The target is the putative carbohydrate-binding module of a Streptomyces protein annotated to glycosyl hydrolase family 98; the sequence may be just one domain of that protein. The site consists mainly of strands, including those near both ends of the chain, together with several loop residues.

Target sequence: MTMHARGSVTIDLNRRCSSYRALAGVDDLTLGVGAARFSVYGDGGRLWRSPVLRGRGKAVPVQVGISGQKTIRLVVEAEKPLGGLALADWARSVISCG

The binder is a nanobody of 123 residues, starting as: EVQLLESGGGEVQPGGSLRLSCAASGFTFSSNAMSWYRQAPGKQREWVSTISKGGSTEYAESVKGRFTISRDNAKNTLYLQMSSLRAEDTAVYYCATLLILRGPHEIELEDYWGQGTLVTVKP

Folding the sequences together gives this model.
Amino acid sequence: MTMHARGSVTIDLNRRCSSYRALAGVDDLTLGVGAARFSVYGDGGRLWRSPVLRGRGKAVPVQVGISGQKTIRLVVEAEKPLGGLALADWARSVISCG
Amino acid sequence: EVQLLESGGGEVQPGGSLRLSCAASGFTFSSNAMSWYRQAPGKQREWVSTISKGGSTEYAESVKGRFTISRDNAKNTLYLQMSSLRAEDTAVYYCATLLILRGPHEIELEDYWGQGTLVTVKP
Repeated sequence: MTMHARGSVTIDLNRRCSSYRALAGVDDLTLGVGAARFSVYGDGGRLWRSPVLRGRGKAVPVQVGISGQKTIRLVVEAEKPLGGLALADWARSVISCG
Repeated sequence: EVQLLESGGGEVQPGGSLRLSCAASGFTFSSNAMSWYRQAPGKQREWVSTISKGGSTEYAESVKGRFTISRDNAKNTLYLQMSSLRAEDTAVYYCATLLILRGPHEIELEDYWGQGTLVTVKP
């Protein structure tokens, strides 16, 4: 899943899901110009947050317990002075349910 | 099946204008954000603009004031009005959306992309 580095996605789980798994990474933040943080929010607040990720950096595994959550929100926040060129990836995103 | 079909690309002089269209089918267009991306030869794909389901717009700094994204939910069509075109705007332009796919045991988040339409701004 690719999104703009200042984006969010909200997903209804209806409390039927247990985990979220992905690989978080920043695409095409060339030459250290920008960076981003990835966060997963649940009903009561932030469940997980990445370190600051830069282009050419290693992708970070995301493994978040989400049992009992009605919704989650996947958020990418651009670090200053990141610009509009950054693409953020939640690669191989899978929410396990049921 | 999801389909995104871009059109409207072509050759244009610097300072010229083009309007791109993206015909969408196979999903509920009005419930999804839609985006434009572009890829210049030899470069990585970059984000251009996004319009939310509610009509809020965002633009890459490099195109602010020159490009306008819009949508027609009745026609399932996304648009990009480009003006004051420059040589650096030469690229293949892609329409894209993110869909949430709900299965019995998992929810998957999948990107869908069109085939692209080429815009060439001549010197």

Numbering runs sequentially along each chain and follows no antibody scheme. All structures and outcomes here are computed, and none has been checked by experiment. Each variant is compared with the parent, meaning the best design so far, and every substitution lies in the binder's CDR3 loop.

## Variant 1

Problem: Binder H105 forms a backbone-to-backbone hydrogen bond with target C97. What follows from H to Y at position 105?

Solution: Predicted affinity is lower, and the parent stays. The variant cannot be placed reliably, and a backbone bond alone does not explain why the side chain matters.

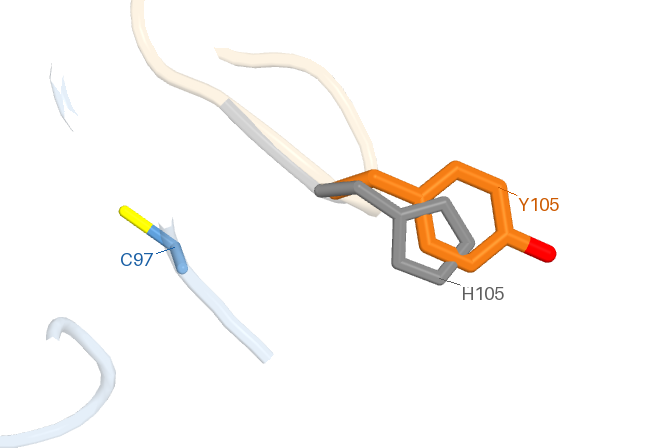
H to Y at position 105 beside target C97, with the old side chain gray, the new one orange and the target blue. In every panel, a dashed line is a polar contact in that particular model; only those that persist from model to model count as bonds in the text.

## Variant 2

Problem: Binder I100 only grazes target T10 and I11. How does I to V at position 100 fare?

Solution: The substitution is predicted to be damaging and is dropped. No dependable pose emerges, though the shorter valine may fall out of reach of target I11.

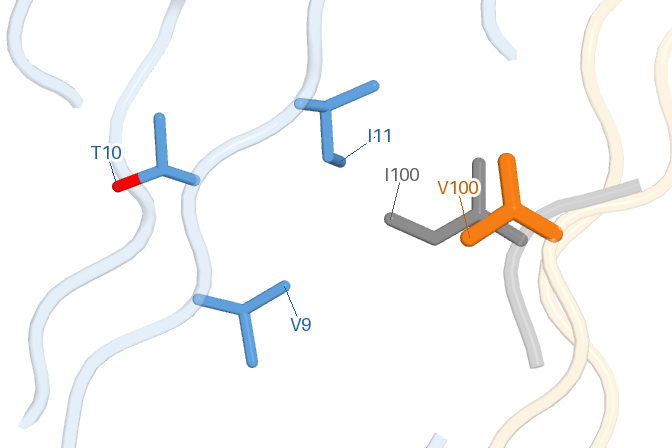
I to V at position 100, with target V9, T10 and I11.

## Variant 3

Problem: Binder D111 lies against target M1 and T2 and hydrogen-bonds to T2, including its backbone. What does D to T at position 111 do?

Solution: Predicted affinity is higher, and this variant becomes the parent. The pose shifts, leaving T111 just brushing target A88, while binder L109 gains a backbone-to-backbone hydrogen bond with target S93. Removing the charge may let the loop pair better with the target's backbone.

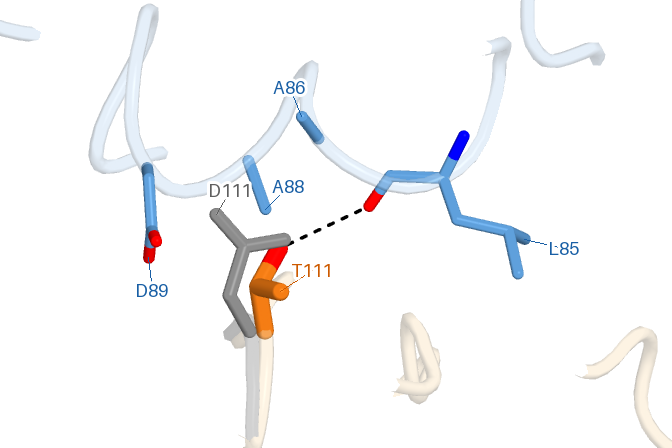
D to T at position 111 near target L85, A86, A88 and D89, with the old binder laid onto the new pose.

## Variant 4

Problem: Binder L109 rests against target I11 and S93 and pairs with the S93 backbone. What is the effect of L to Q at position 109?

Solution: It is predicted to be severely damaging, so leucine stays. The complex is too uncertain to interpret, but a polar amide probably suits the nonpolar surface around target I11 poorly.

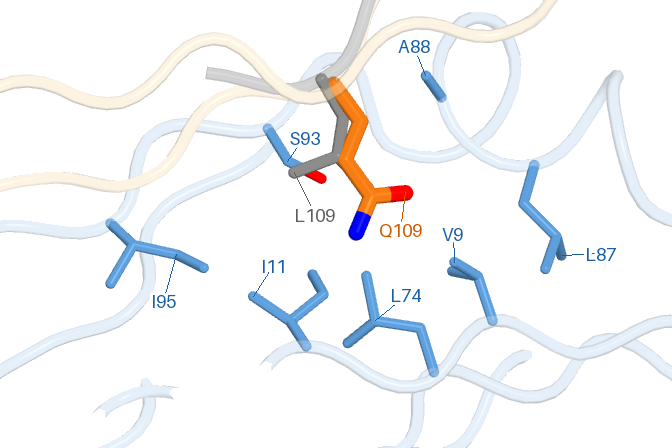
L to Q at position 109 near target I11, L74, S93 and I95, with the variant laid onto the parent's pose.

## Variant 5

Problem: Binder E108 makes glancing contact with target S93 and V94. How does E to I at position 108 compare?

Solution: This substitution is predicted to be advantageous and is carried forward. The pose shifts, yet I108 only skims target S93, so its contacts do not explain the gain. Possibly a beta-branched residue favors an extended backbone here.

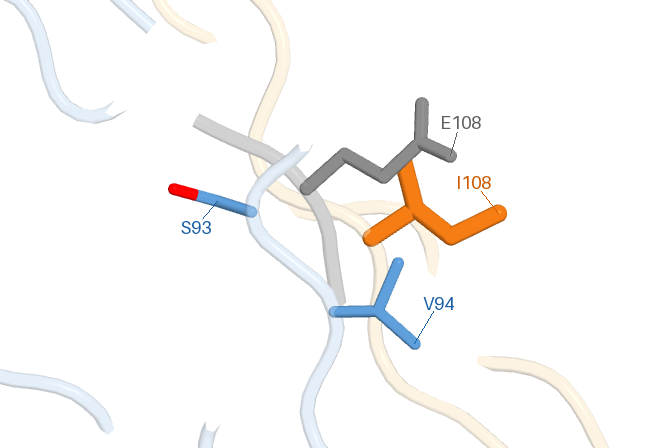
E to I at position 108, with target S93 and V94.

## Variant 6

Problem: Binder L98 sits against target M1 and V9. What comes of L to I at position 98?

Solution: Predicted affinity is higher, giving a new parent. I98 keeps only the M1 contact, but binder framework residue Y37 gains a hydrogen bond to the backbone of target H4, and binder T111 now rests on target T2. The benefit may be indirect, with the altered branching letting neighbors settle.

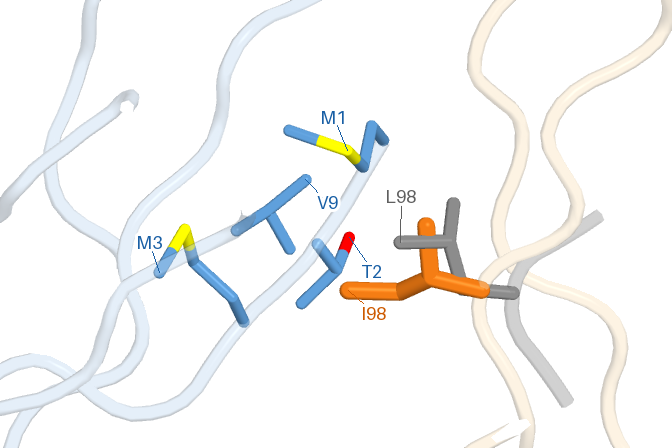
L to I at position 98, with target M1, T2, M3 and V9.

## Variant 7

Problem: Binder I107 nestles against target I11, I95 and C97 and pairs with the I95 backbone. What happens with I to V at position 107?

Solution: Predicted affinity is lower, so the parent stands. V107 retains the backbone bond and the packing with I95 but loses I11 and C97. One carbon smaller, it probably covers too little of this hydrophobic patch.

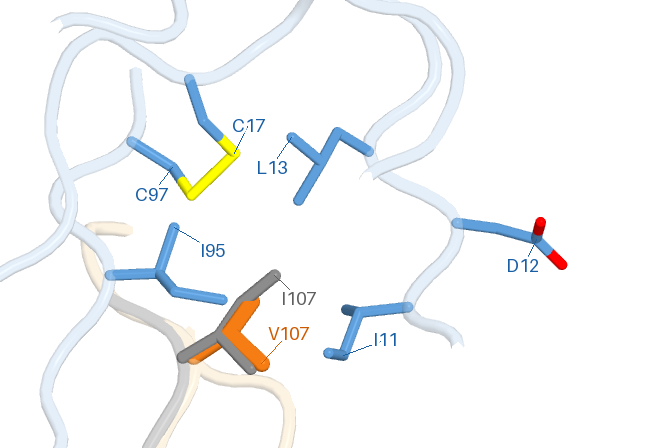
I to V at position 107, with target I11, I95 and C97.

## Variant 8

Problem: Starting from the same contacts with target I11, I95 and C97, what does I to W at position 107 do?

Solution: It is predicted to be tolerated, about level with the parent, and is not adopted. W107 keeps I95, C97 and the backbone bond, and trades I11 for target L13 and C17. Binder E106 gains a salt bridge with target R21 and contact with V94, and binder L109 reaches target I95, but binder R102 loses its hydrogen bond to target D12. Gains and losses appear to cancel.

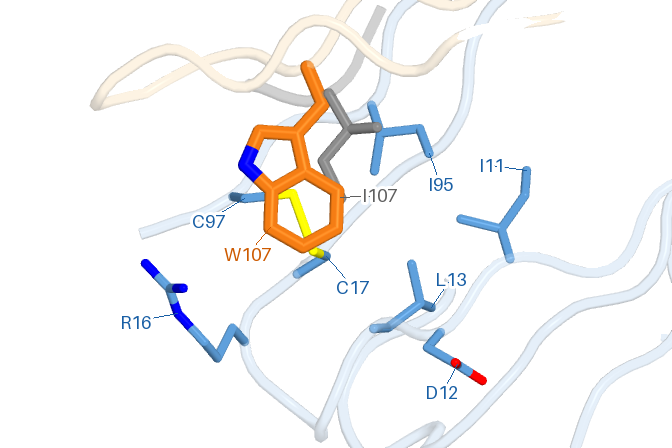
I to W at position 107, with target I11, L13, C17, I95 and C97.

## Variant 9

Problem: Binder E106 lightly touches target V94, I95 and C97. What results from reversing its charge, with E to K at position 106?

Solution: Predicted affinity is essentially unchanged, and the parent is kept. K106 leans on target V94. Charge at this position seems to matter little.

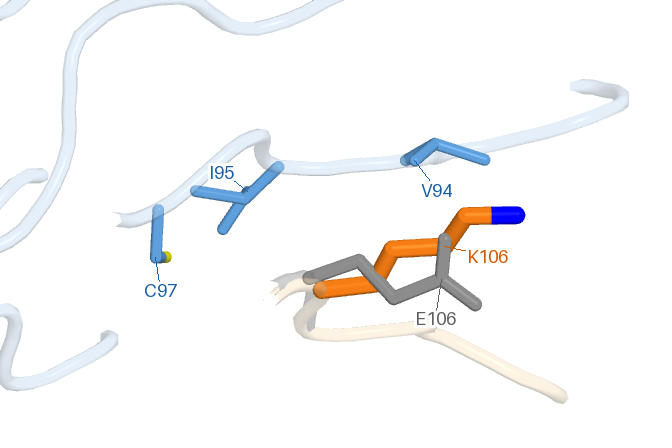
E to K at position 106, with target V94, I95 and C97.

## Variant 10

Problem: Binder R102 hydrogen-bonds to the backbone of target D12. How does R to I at position 102 fare?

Solution: Predicted affinity is much lower, and arginine remains. No trustworthy pose is found. An isoleucine side chain cannot donate a hydrogen bond, which may account for part of the loss.

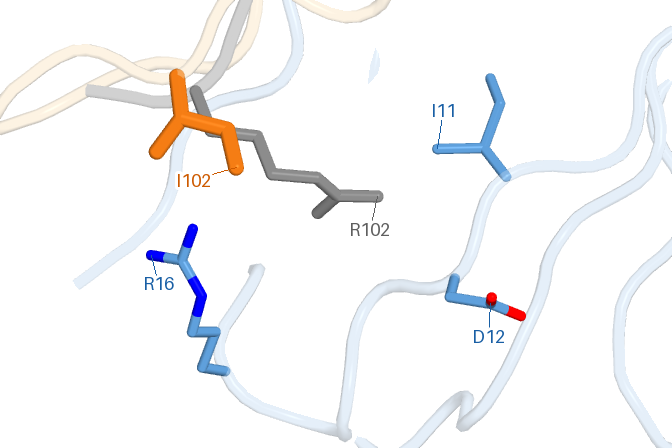
R to I at position 102, with target I11, D12 and R16.

## Variant 11

Problem: Binder L109 now contacts target M1, I11 and S93, still pairing with the S93 backbone. What follows from L to G at position 109?

Solution: The substitution is predicted to be highly damaging and is discarded. The binder's placement becomes uncertain. Glycine removes the packing side chain and probably loosens the loop as well.

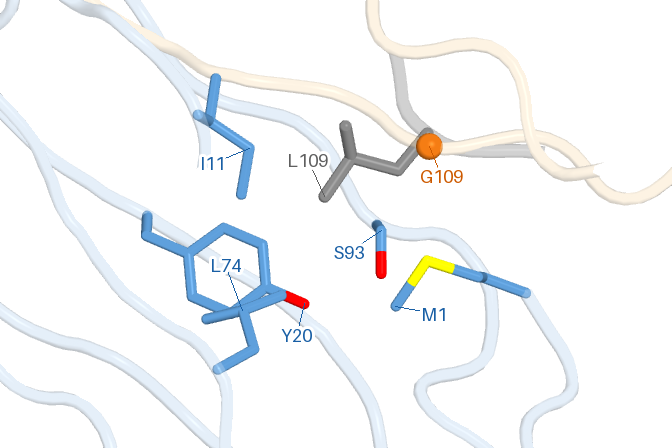
L to G at position 109 near target M1, I11 and S93, with the variant laid onto the parent's pose.

## Variant 12

Problem: L to Y at position 109 puts an aromatic ring where leucine meets target M1, I11 and S93. What is the outcome?

Solution: Predicted affinity is far lower, leaving the parent in place. Without a reliable pose the cause is uncertain, but the ring and its polar hydroxyl may be hard to bury here.

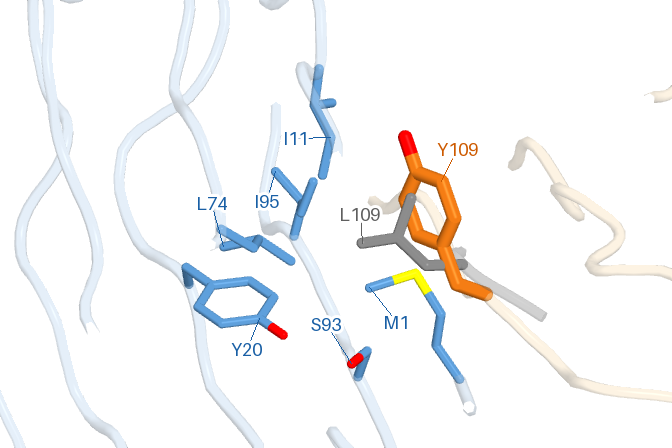
L to Y at position 109, with target M1, I11, Y20, L74 and S93.

## Variant 13

Problem: What does L to E at position 109 do, given the leucine's contacts with target M1, I11 and S93?

Solution: Glutamate is predicted to be strongly damaging and is not kept. No convincing complex results. Burying a carboxylate among nonpolar side chains would likely strip away its water with little compensation.

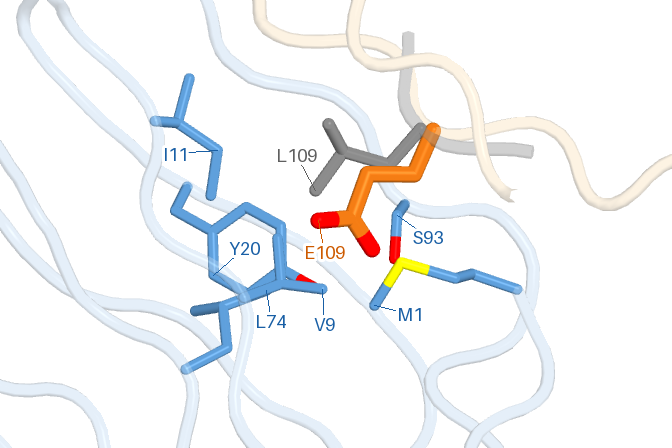
L to E at position 109 near target M1, I11, Y20 and L74, with the variant laid onto the parent's pose.

## Variant 14

Problem: How does L to F at position 109 compare with the leucine lying against target M1, I11 and S93?

Solution: Predicted affinity is lower, so leucine is retained. F109 keeps those neighbors and adds target Y20, L74 and I95, while binder E110 gains a hydrogen bond to the M1 backbone. However, the backbone bond with S93 disappears, as does the contact of binder Q44 with target L29. The ring seems chemically suitable but bulky enough to disturb backbone pairing.

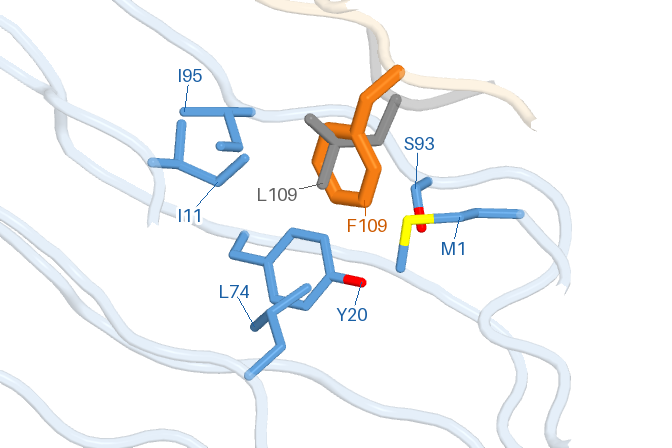
L to F at position 109, with target M1, I11, Y20, L74, S93 and I95.

## Variant 15

Problem: L to S at position 109 offers target M1, I11 and S93 a small hydroxyl-bearing side chain in place of leucine. What happens?

Solution: This variant has much lower predicted affinity and is set aside. Its pose is unresolved; serine is probably too short and too polar to fill the leucine's space.

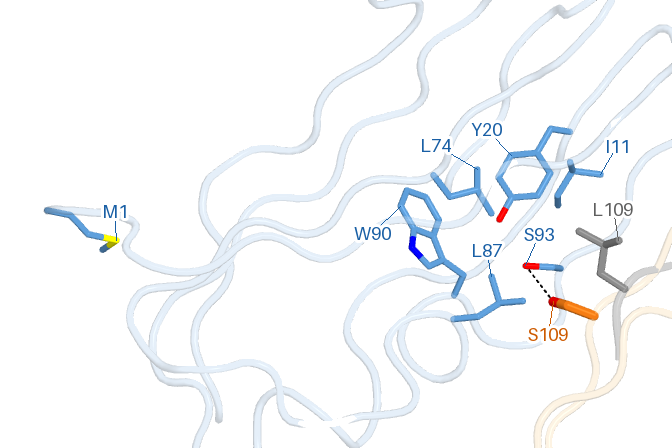
L to S at position 109, with target M1, I11, Y20, L74 and S93.

## Variant 16

Problem: Binder I98 rests on target M1. What is the effect of I to V at position 98?

Solution: It is predicted to be damaging, and isoleucine stays. V98 still meets M1, but binder T111 loses its packing against target T2. That contact arrived with I98, which suggests that isoleucine helps position its neighbor.

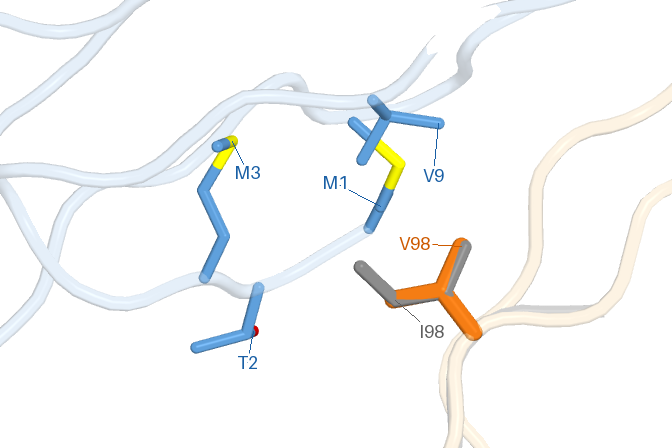
I to V at position 98, with target M1, T2, M3 and V9.

## Variant 17

Problem: In the current parent, binder I100 presses against target I11. What comes of I to D at position 100?

Solution: Predicted affinity is far lower, and the parent stands. The variant cannot be positioned with confidence. A short, charged side chain is presumably a poor partner for nonpolar I11.

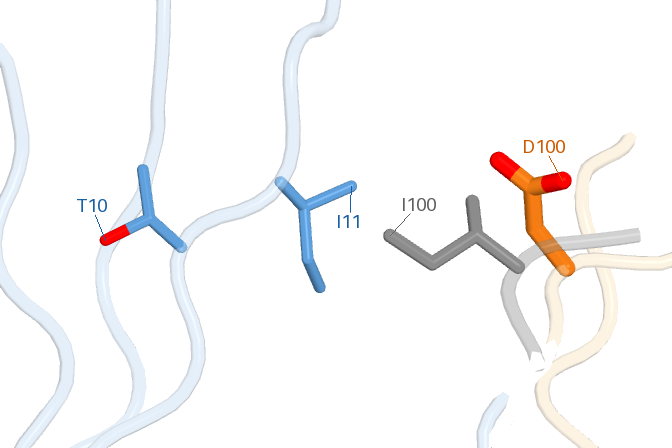
I to D at position 100, with target T10 and I11.

## Variant 18

Problem: Binder T111 lies against target T2 and hydrogen-bonds to its backbone. How does T to Q at position 111 fare?

Solution: The substitution is predicted to be very damaging, so threonine remains. There is no dependable pose to inspect. Glutamine can form hydrogen bonds too, but may be too long and flexible for this close approach.

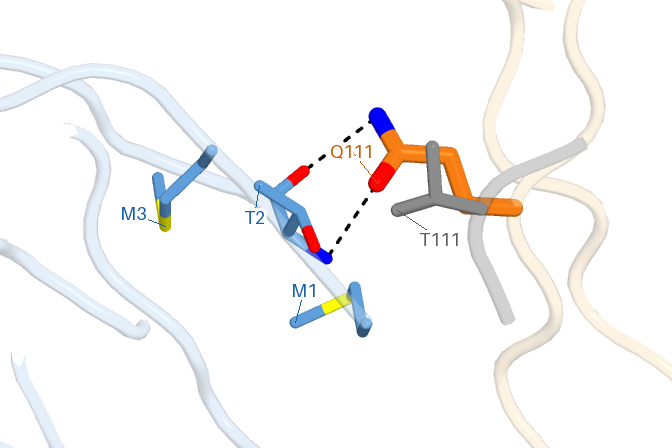
T to Q at position 111, with target M1, T2 and M3.

## Variant 19

Problem: Binder I107 contacts target I11, I95 and C97. What follows from moving its branch point, with I to L at position 107?

Solution: Predicted affinity is much lower, and the variant is dropped. L107 keeps I95, C97 and the backbone bond but loses I11. Binder R102 also loses its bond to target D12, and binder T111 its packing with target T2. The change of shape may unsettle the whole loop.

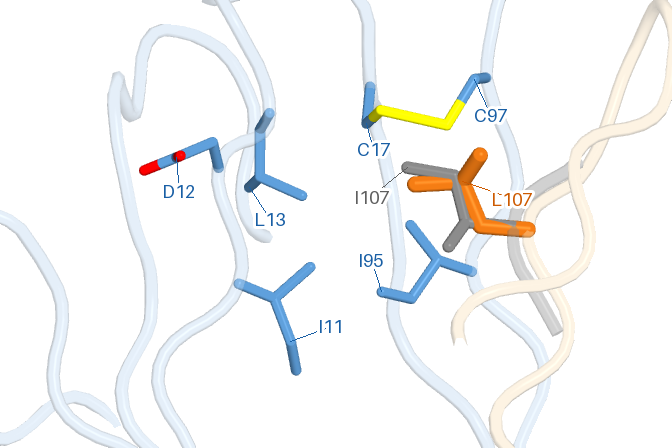
I to L at position 107, with target I11, D12, I95 and C97.

## The resulting design

The best design is variant 6, which carries D to T at position 111, E to I at position 108 and L to I at position 98. Its predicted affinity is far higher than that of the starting design, although confidence in the modelled interface is only moderate.

Final sequence: EVQLLESGGGEVQPGGSLRLSCAASGFTFSSNAMSWYRQAPGKQREWVSTISKGGSTEYAESVKGRFTISRDNAKNTLYLQMSSLRAEDTAVYYCATILILRGPHEIILETYWGQGTLVTVKP

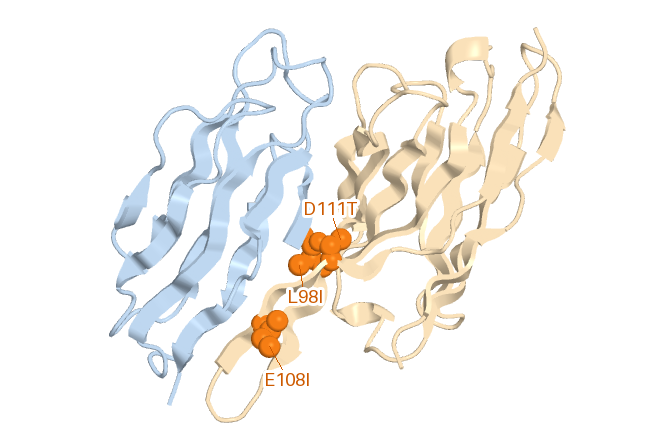
The whole final complex, with the target pale blue, the binder pale orange and the side chains that differ from the start as orange spheres.

## What this target wants

The predictions favor a CDR3 that runs alongside the target's backbone, with binder H105, I107 and L109 hydrogen-bonding to target C97, I95 and S93, respectively. Nonpolar side chains cover the adjoining surface around target M1, I11 and I95. The binder's framework adds support, with Y37 at target H4 and L87, Q44 at L29, W47 at H4 and W113 at T2.

Shape matters as well as hydrophobicity. On the binder, the predictions favor leucine at 109 and isoleucine at 98, 100 and 107, with tryptophan tolerated at 107. They also favor arginine at 102 and threonine at 111, which bond to the backbone of target D12 and T2. Histidine at 105 and isoleucine at 108 are preferred for less clear reasons, while 106 accepts either glutamate or lysine.

The substitutions to avoid are small, polar, charged or aromatic residues at 109, valine at 98, 100 or 107, aspartate at 100, isoleucine at 102, tyrosine at 105, leucine at 107 and glutamine at 111. Extra contacts bring no predicted gain in the variants that give up a hydrogen bond to the target's backbone to make them.